Mutations in a nanobody directed at an AraC-family transcriptional regulator

The target was an AraC-family transcriptional regulator from a strain of Synechococcus.

Target sequence: MDDLGRTIFSSRSSISQSCREQVGIGPMALLKQIRLQQVHHALRHREKRQLLACDTVQEVANHFGFHSRNHFARDYRNLFGEAPRQTLARSAA

Starting nanobody, numbered sequentially along the chain: QVQLVESGGGLVQVGGSLRLSCVVSGSFLGLKLMGWYRQAPGKRREMVADIATFGNANYAGSVKGRFTISRDNAKKTSYLQMNNVKPEDTGVYYCRLSADRDYWGQGTQVTVSS

Modelled complex:
């Protein structure tokens, strides 16, 4: 955490300006989007969940750093248009 | 400051078509969900359709198969294509942007007449 956070913060102002110009969001929001995509991938793929030793939405979310259920659920739906449990249910079929 | 401006409303005959547009200013793209809601006189505002950042769309059962939501991220615009409209589609249509909070437009009137 500190090493990742320090790396990001040490160049934050330059990265923040470039991210806004290139992707239309700040670097912390882009990182959140990347982490949510990692959650989505793990929920879709049982083999990934087995490698992570995660079985539930909560466990997968926690693994990728999401500890607030309300914020996570909103952001996930905003990005993917479905609830995390719906993504998980589709992978079991 | 985030602002949403709806356009394209008006009078349309039963069975006809209408296309609504919503332009967003002052927001970042990304984790945002865009949607359309409607309110008939004396009724609660109800969801019509929404579309997620990556393009997955959801529809109210009453409009599924007749309405199509889409978005153009470069133009910061969402569209609601309304086909085969019915009298019960009459109401004020509001654009919604879900982000750090909900942002709403002022609404555009749609009136379906026979």
């Amino acid at each position: 955490m500190d090493d990742l956070g320090r790396t990001i913060f040490s160049s934050r102002s330059s990265i923040s300006q470039s991210c806004r110009e290139q992707v239309g969001i700040g670097p912390m929001a882009l990182l959140k989007q990347i982490r949510l995509q990692q959650v989505h991938h793990a929920l879709r793929h049982r083999e990934k969940r087995q490698l992570l030793a995660c079985d539930t939405v909560q466990e997968v979310a926690n693994h990728f750093g999401f500890h607030s259920r309300n914020h996570f659920a909103r952001d996930y739906r905003n990005l993917f248009g479905e609830a995390p449990r719906q993504t998980l249910a589709r992978s079991a079929a | 400051q985030v602002q949403l401006v709806e356009s394209g409303g008006g009078l349309v005959q039963v069975g006809g078509s209408l296309r609504l547009s919503c332009v967003v200013s002052g927001s970042f793209l990304g984790l945002k969900l865009m949607g359309w809601y409607r309110q008939a006189p004396g009724k609660r505002r109800e969801m019509v359709a929404d579309i997620a950042t990556f393009g997955n769309a959801n529809y109210a059962g009453s409009v599924k198969g007749r309405f199509t939501i889409s978005r153009d991220n470069a133009k910061k615009t969402s569209y609601l294509q309304m086909n085969n409209v019915k009298p019960e589609d009459t109401g004020v249509y509001y654009c919604r942007l879900s982000a750090d909070r909900d942002y709403w437009g002022q609404g555009t009137q749609v009136t379906v007449s026979s």

All structures and outcomes described here were predicted by computation and have not been verified by experiment.

(1) Ala52→Gly, in the binder's CDR2 loop, probably impaired binding. Removing the methyl group may have loosened the loop, but neither the starting design nor the variant could be placed reliably on the target, so no contact explained the loss.

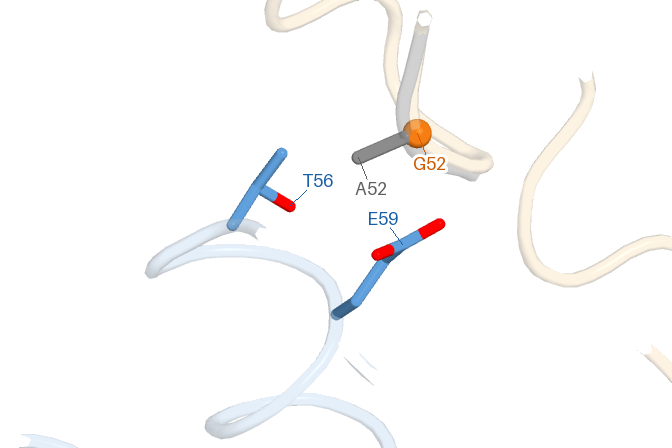
Ala52→Gly near target Thr56 and Glu59, with the parent overlaid on the variant's pose (old side chain gray, new residue orange, target blue). Each close-up shows one of several predicted models, with close polar atoms joined by dashes; some don't hold up in repeat predictions, and the text doesn't count them.

(2) The form combining Ala52→Gly with neighbouring Thr53→Phe was predicted to grip the target less tightly than the parent. Its position on the target was also uncertain, leaving the role of the added ring unclear.

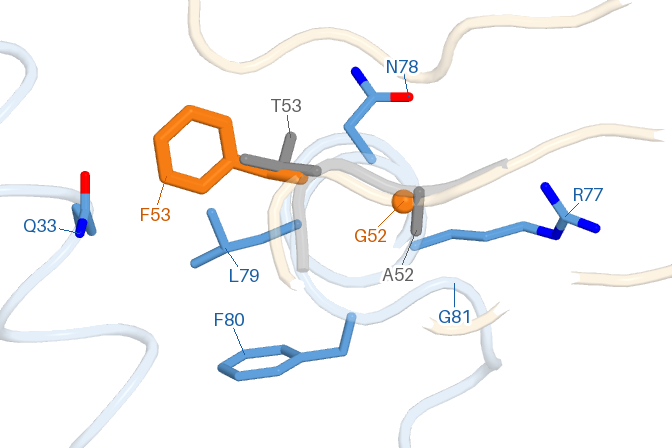
Ala52→Gly and Thr53→Phe with target Asn78, Leu79 and Phe80.

(3) Leu33→Arg in CDR1 and Ala99→Leu in CDR3 presumably made the binder inferior to the parent. Adding charge to one loop and hydrophobic bulk to another yielded no dependable interface to interpret, and the starting design remained the parent.

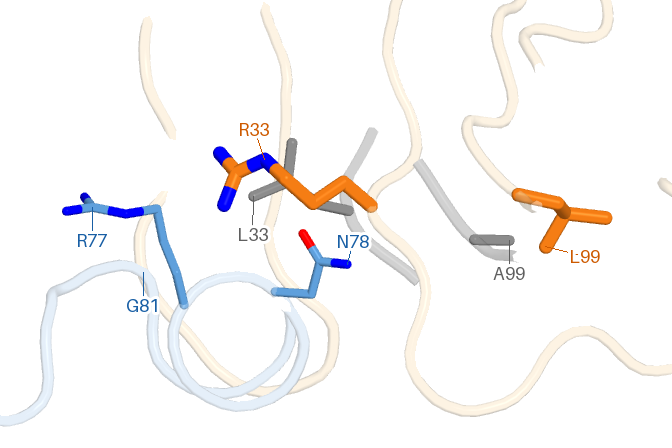
Leu33→Arg and Ala99→Leu with target Arg77, Asn78 and Gly81.

(4) The model suggested that Phe54→Leu, in CDR2, left affinity far higher than before. A well-defined complex emerged, in which the leucine lay against target Leu79 and Phe80 and formed a main-chain hydrogen bond with Leu79. The smaller side chain may have fitted this hydrophobic helix end where the ring could not. This variant became the parent.

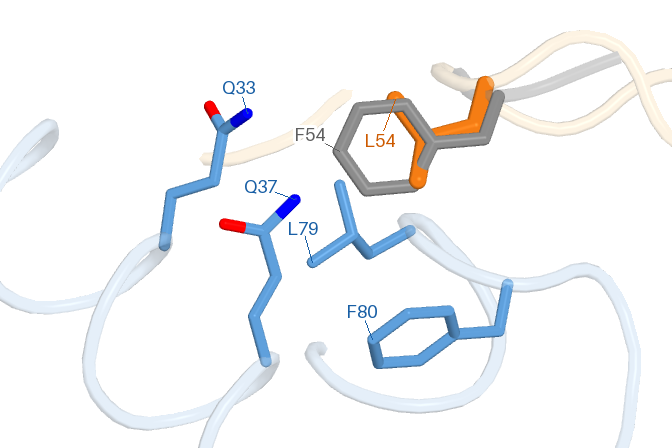
Phe54→Leu with target Gln33, Gln37, Leu79 and Phe80.

(5) Thr53→His in CDR2 and Asp100→Gln in CDR3 probably made little difference to binding. Histidine lost threonine's side-chain hydrogen bond to the backbone of target Asn78, but kept the main-chain bond and the packing against Leu79. Binder position 100 lost its backbone bond to target Arg74, while binder Ala99 gained one to Asn78, perhaps in compensation. Neither mutation was kept.

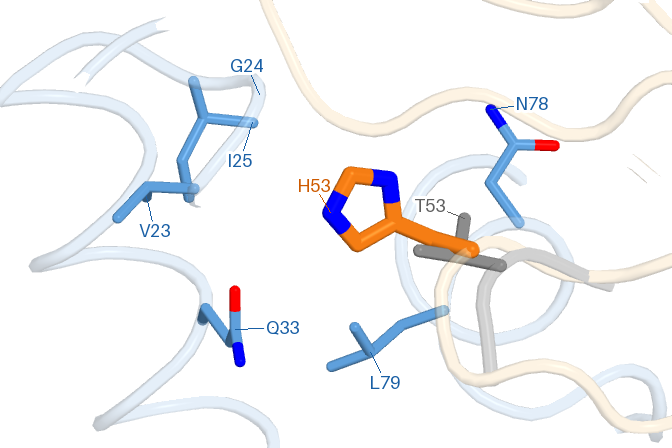
Thr53→His with target Ile25, Gln33, Asn78 and Leu79.

(6) With Asp50→Asn and Thr53→Ile in CDR2, the binder was expected to hold the target far less tightly. In the parent, Asp50 formed a salt bridge with target Arg77, and Thr53 bonded to target Asn78; the variant had no reliable placement. Neutralizing the acid was a plausible cause, though the isoleucine could also have been responsible.

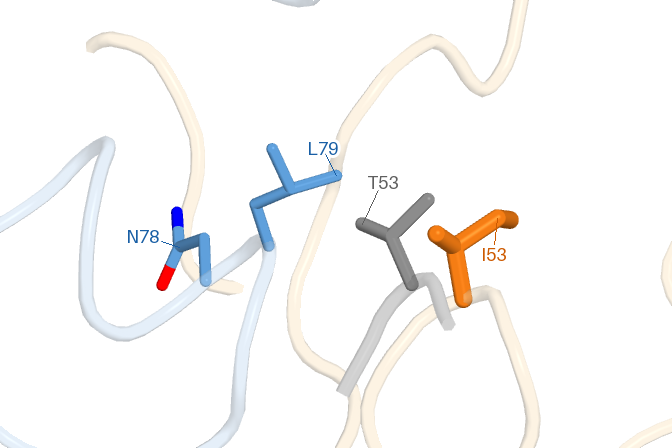
Thr53→Ile overlaid on the parent's pose, with target Asn78 and Leu79.

(7) Thr53→Leu alone presumably made the binder far inferior to the parent. The contacts with target Asn78 and Leu79 gave way to an uncertain complex. Loss of the hydroxyl seemed an insufficient reason, since the histidine variant had also lacked it. Leucine's branched shape may instead have fitted poorly.

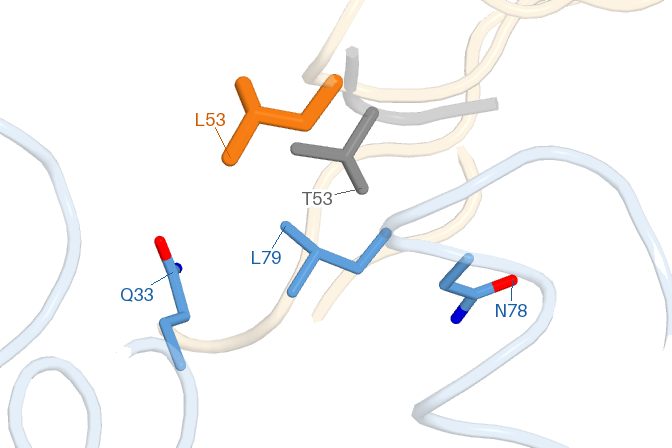
Thr53→Leu with target Gln33, Asn78 and Leu79.

(8) Leu33→Ile in CDR1 and Asn58→Asp in CDR2 left the modelled affinity much lower. The parent's Leu33 rested on target Arg77 and Asn78, and its Asn58 hydrogen-bonded to the backbone of target Gly81. The variant could not be positioned with confidence. Either the shifted branch point or the loss of an amide donor might have accounted for this.

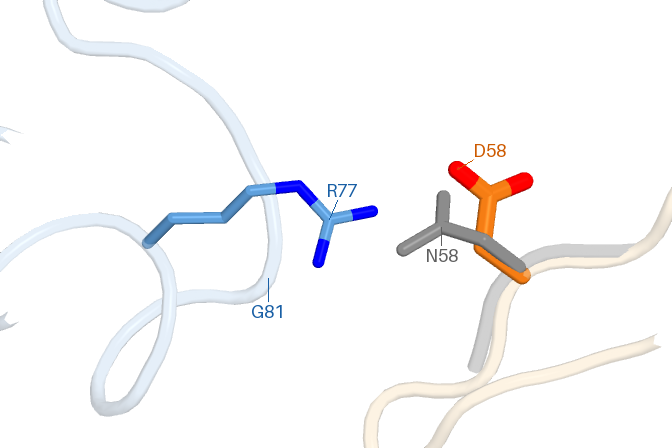
Asn58→Asp overlaid on the parent's pose, with target Arg77 and Gly81.

(9) Thr53→Pro with Leu54→Tyr probably impaired binding severely. These CDR2 positions had paired with the backbone of target Asn78 and Leu79, and no clear arrangement replaced that pairing. Proline lacks a backbone amide hydrogen, while tyrosine restored a ring where phenylalanine had fared poorly, so both were suspect.

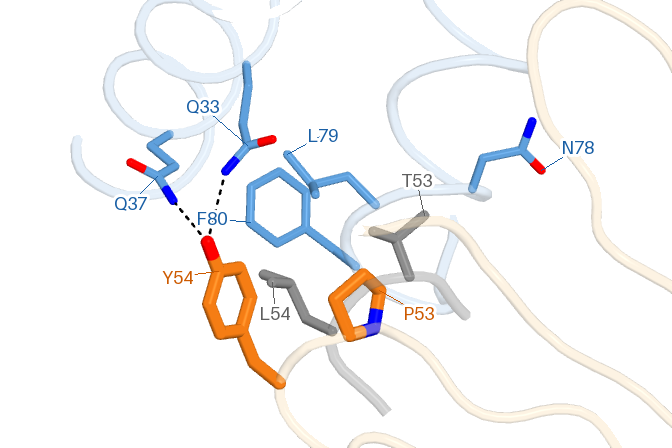
Thr53→Pro and Leu54→Tyr with target Asn78, Leu79 and Phe80.

(10) The binder bearing Lys32→Asn in CDR1 and Asp100→Tyr in CDR3 was predicted to grip about as tightly as the parent. The lysine had only grazed target Ile25 and Asn78, and asparagine still brushed Asn78. Position 100 lost its backbone bond to target Arg74, binder Leu33 its contact with Arg77, and binder Ser98 its bond to Asn78. These interactions appeared dispensable, but the parent was retained.

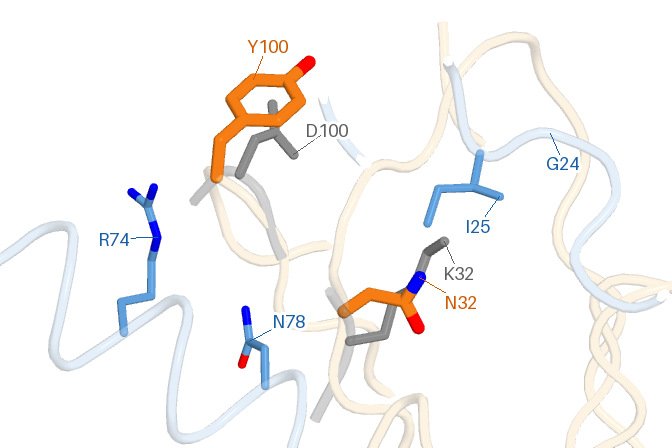
Lys32→Asn and Asp100→Tyr with target Ile25, Arg74 and Asn78.

(11) Leu33→Asn in CDR1 and Ala52→Gly in CDR2 presumably produced a much poorer binder than the parent. The leucine had packed against target Arg77 and Asn78, and the alanine against Phe80. Both mutations removed nonpolar surface, which may explain why no convincing complex remained.

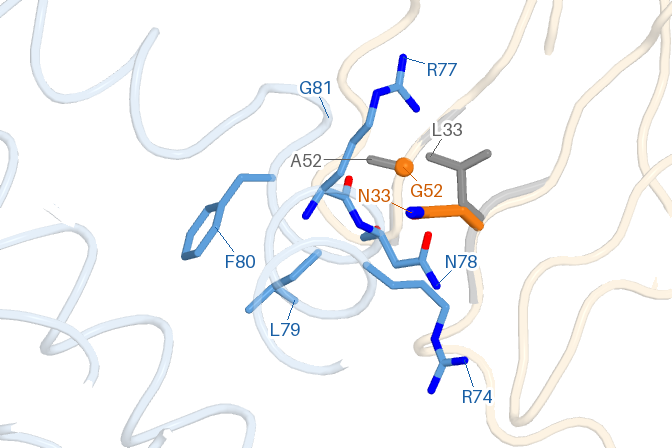
Leu33→Asn and Ala52→Gly overlaid on the parent's pose, with target Arg77, Asn78 and Phe80.

(12) According to the model, Thr53→Asn and Leu54→Met lowered affinity. Both CDR2 residues kept their main-chain bonds, and packing against target Leu79 and Phe80 persisted. Threonine's side-chain bond disappeared, but that loss had been tolerated in variant 5, so the contacts did not fully explain the decline.

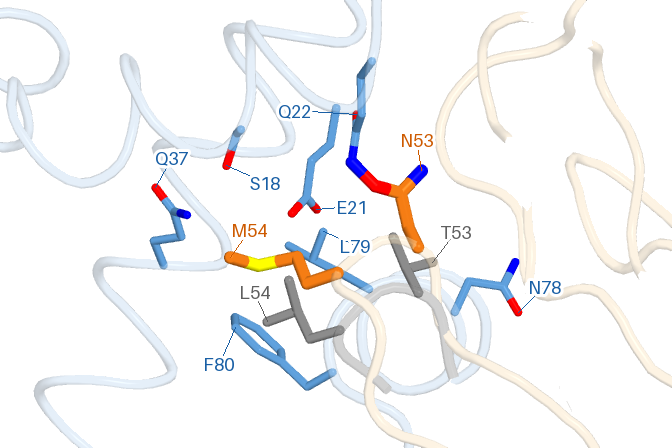
Thr53→Asn and Leu54→Met with target Gln37, Asn78, Leu79 and Phe80.

(13) Asp50→Tyr and Leu54→Glu, both in CDR2, probably weakened binding greatly. The first removed the acidic partner of target Arg77, and the second put a charge where leucine had met target Leu79 and Phe80. Either could have cost the variant its defined placement.

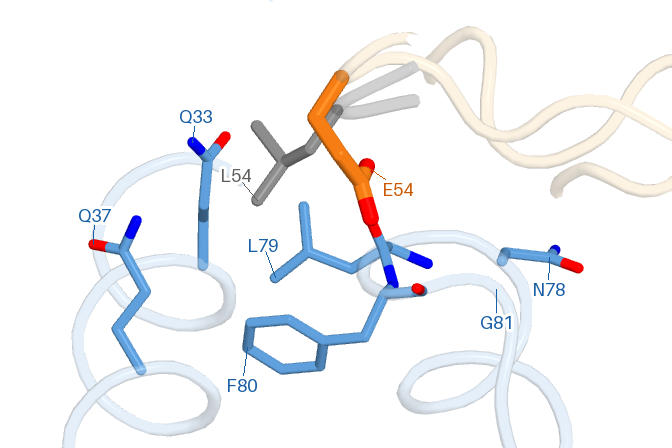
Leu54→Glu overlaid on the parent's pose, with target Leu79 and Phe80.

(14) The Gly30→Arg form, altered in CDR1, was computed to hold the target less tightly. Glycine had made no consistent contact, whereas arginine lay against target Ile25 and Ala29. The added packing may have been outweighed by placing a charge near nonpolar residues, or by losing glycine's backbone freedom.

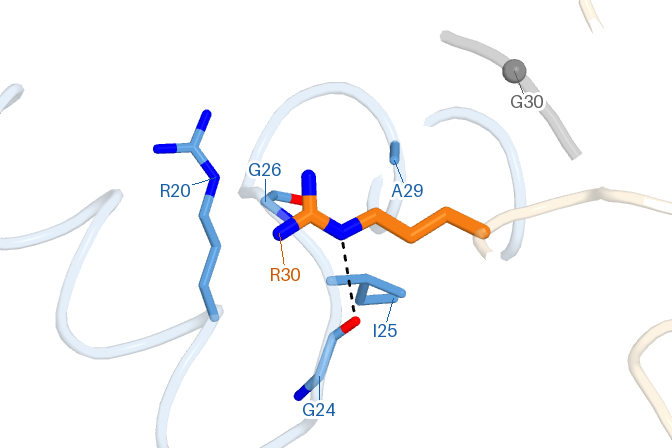
Gly30→Arg near target Ile25 and Ala29, with the parent overlaid on the variant's pose.

(15) Asn56→Asp in CDR2 and Arg101→Leu in CDR3 presumably left the binder far behind the parent. The asparagine had hydrogen-bonded to the backbone of target Phe80 and Gly81, while the arginine only skimmed Arg74. The variant's placement was unresolved. A carboxylate facing backbone carbonyls offered one explanation, although neither mutation was tested alone.

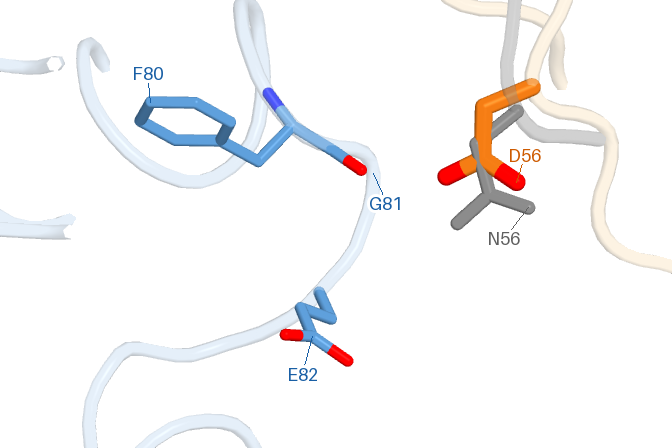
Asn56→Asp overlaid on the parent's pose, with target Phe80, Gly81 and Glu82.

(16) The model suggested that Phe28→Ile in CDR1 and Thr53→Trp in CDR2 raised affinity. Tryptophan gave up threonine's side-chain bond but preserved the main-chain bond to target Asn78 and the contact with Leu79. It also reached target Ile25 and hydrogen-bonded to Gln33. This wider coverage was a plausible source of the gain. Binder position 28 made no steady contact in either form, but could have acted indirectly. Both mutations passed into the new parent.

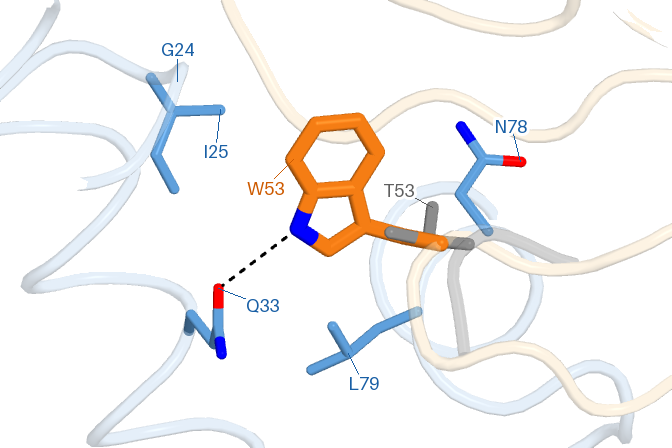
Thr53→Trp with target Ile25, Gln33, Asn78 and Leu79.

(17) Asp50→Glu and Trp53→Met, in CDR2, probably left binding about unchanged. The longer acid maintained the salt bridge with target Arg77, and methionine still spanned Ile25 and Leu79, though without the bond to Gln33. Binder Leu31 gained contact with target Asp75, while binder Leu33 lost contact with Arg77. Charge and reach seemed to matter more than exact identity. The parent was kept.

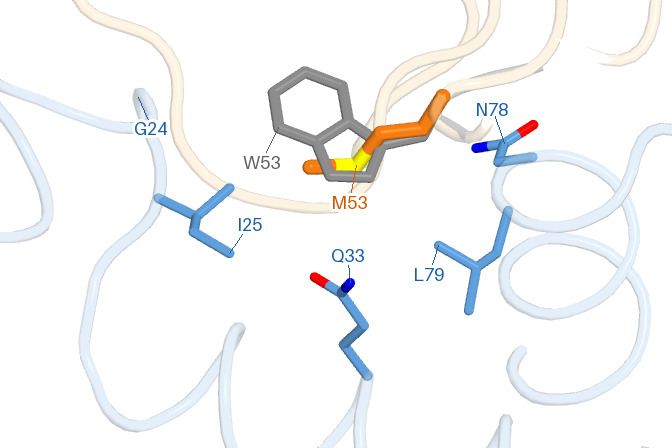
Trp53→Met with target Ile25, Gln33, Asn78 and Leu79.

(18) With Leu31→Phe and Lys32→Tyr in CDR1, the binder was predicted to grip more tightly. Leucine had packed against target Lys32 and Leu79; phenylalanine covered these as well as Gln33, Leu36, Asp75 and Asn78, although its backbone no longer bonded to Asn78. Tyrosine, like the lysine before it, scarcely met the target. Binder Leu29 gained a backbone bond to target Gly26, as did binder Ala99 and Asp100 to Arg74, while Trp53 lost its bond to target Gln33. The phenyl ring's broader packing may have helped, but its contribution was not isolated. Both mutations were retained.

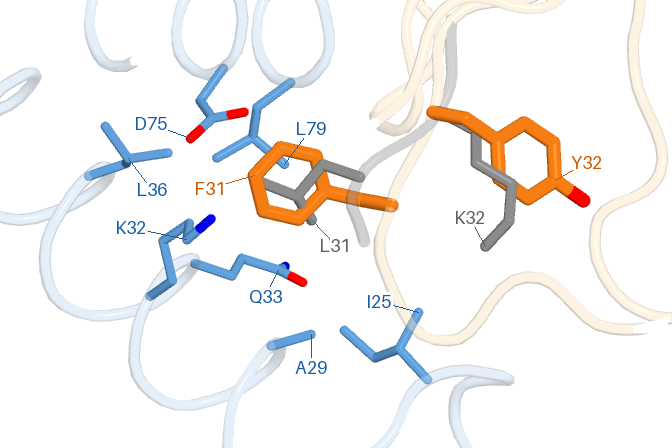
Binder Leu31→Phe and Lys32→Tyr with target Lys32, Gln33, Leu36, Asp75 and Leu79.

Variant 18 was the best design overall and was predicted to bind far better than the start. It carried Phe28→Ile, Leu31→Phe, Lys32→Tyr, Thr53→Trp and Phe54→Leu.

Final sequence: QVQLVESGGGLVQVGGSLRLSCVVSGSILGFYLMGWYRQAPGKRREMVADIAWLGNANYAGSVKGRFTISRDNAKKTSYLQMNNVKPEDTGVYYCRLSADRDYWGQGTQVTVSS

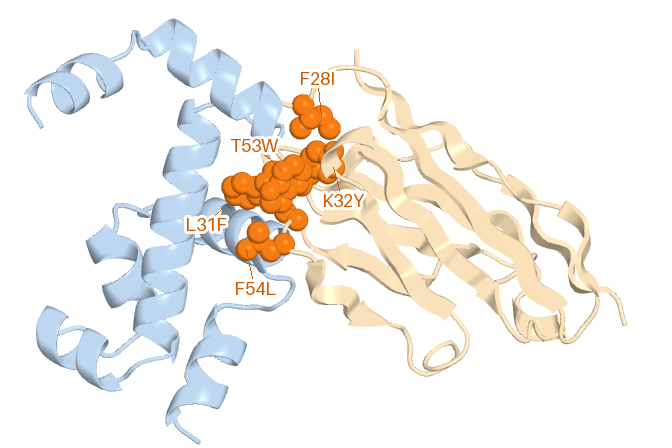
The final complex, with the target pale blue, the binder pale orange and side chains differing from the start as orange spheres.

The predictions favored a binder that surrounded target Leu79 and its neighbours with hydrophobic side chains: phenylalanine at binder position 31, tryptophan or methionine at 53 to reach target Ile25, and leucine at 54, the only gain traced to a single mutation. Binder Leu33 and Ala52 completed the packing. The favored polar contacts were an acid at 50 facing target Arg77, asparagines at 56 and 58 bonding to the backbone of target Phe80 and Gly81, and main-chain pairing of 53 and 54 with target Asn78 and Leu79. Binder positions 32 and 100 appeared more tolerant.

On the binder, the predictions disfavored arginine at 30, glycine at 52, leucine at 53 and phenylalanine at 54. Less certainly, because the mutations came in pairs, they also argued against replacing Leu33, removing the acid at 50, or introducing proline at 53, tyrosine at 54, or a negative charge at 54, 56 or 58.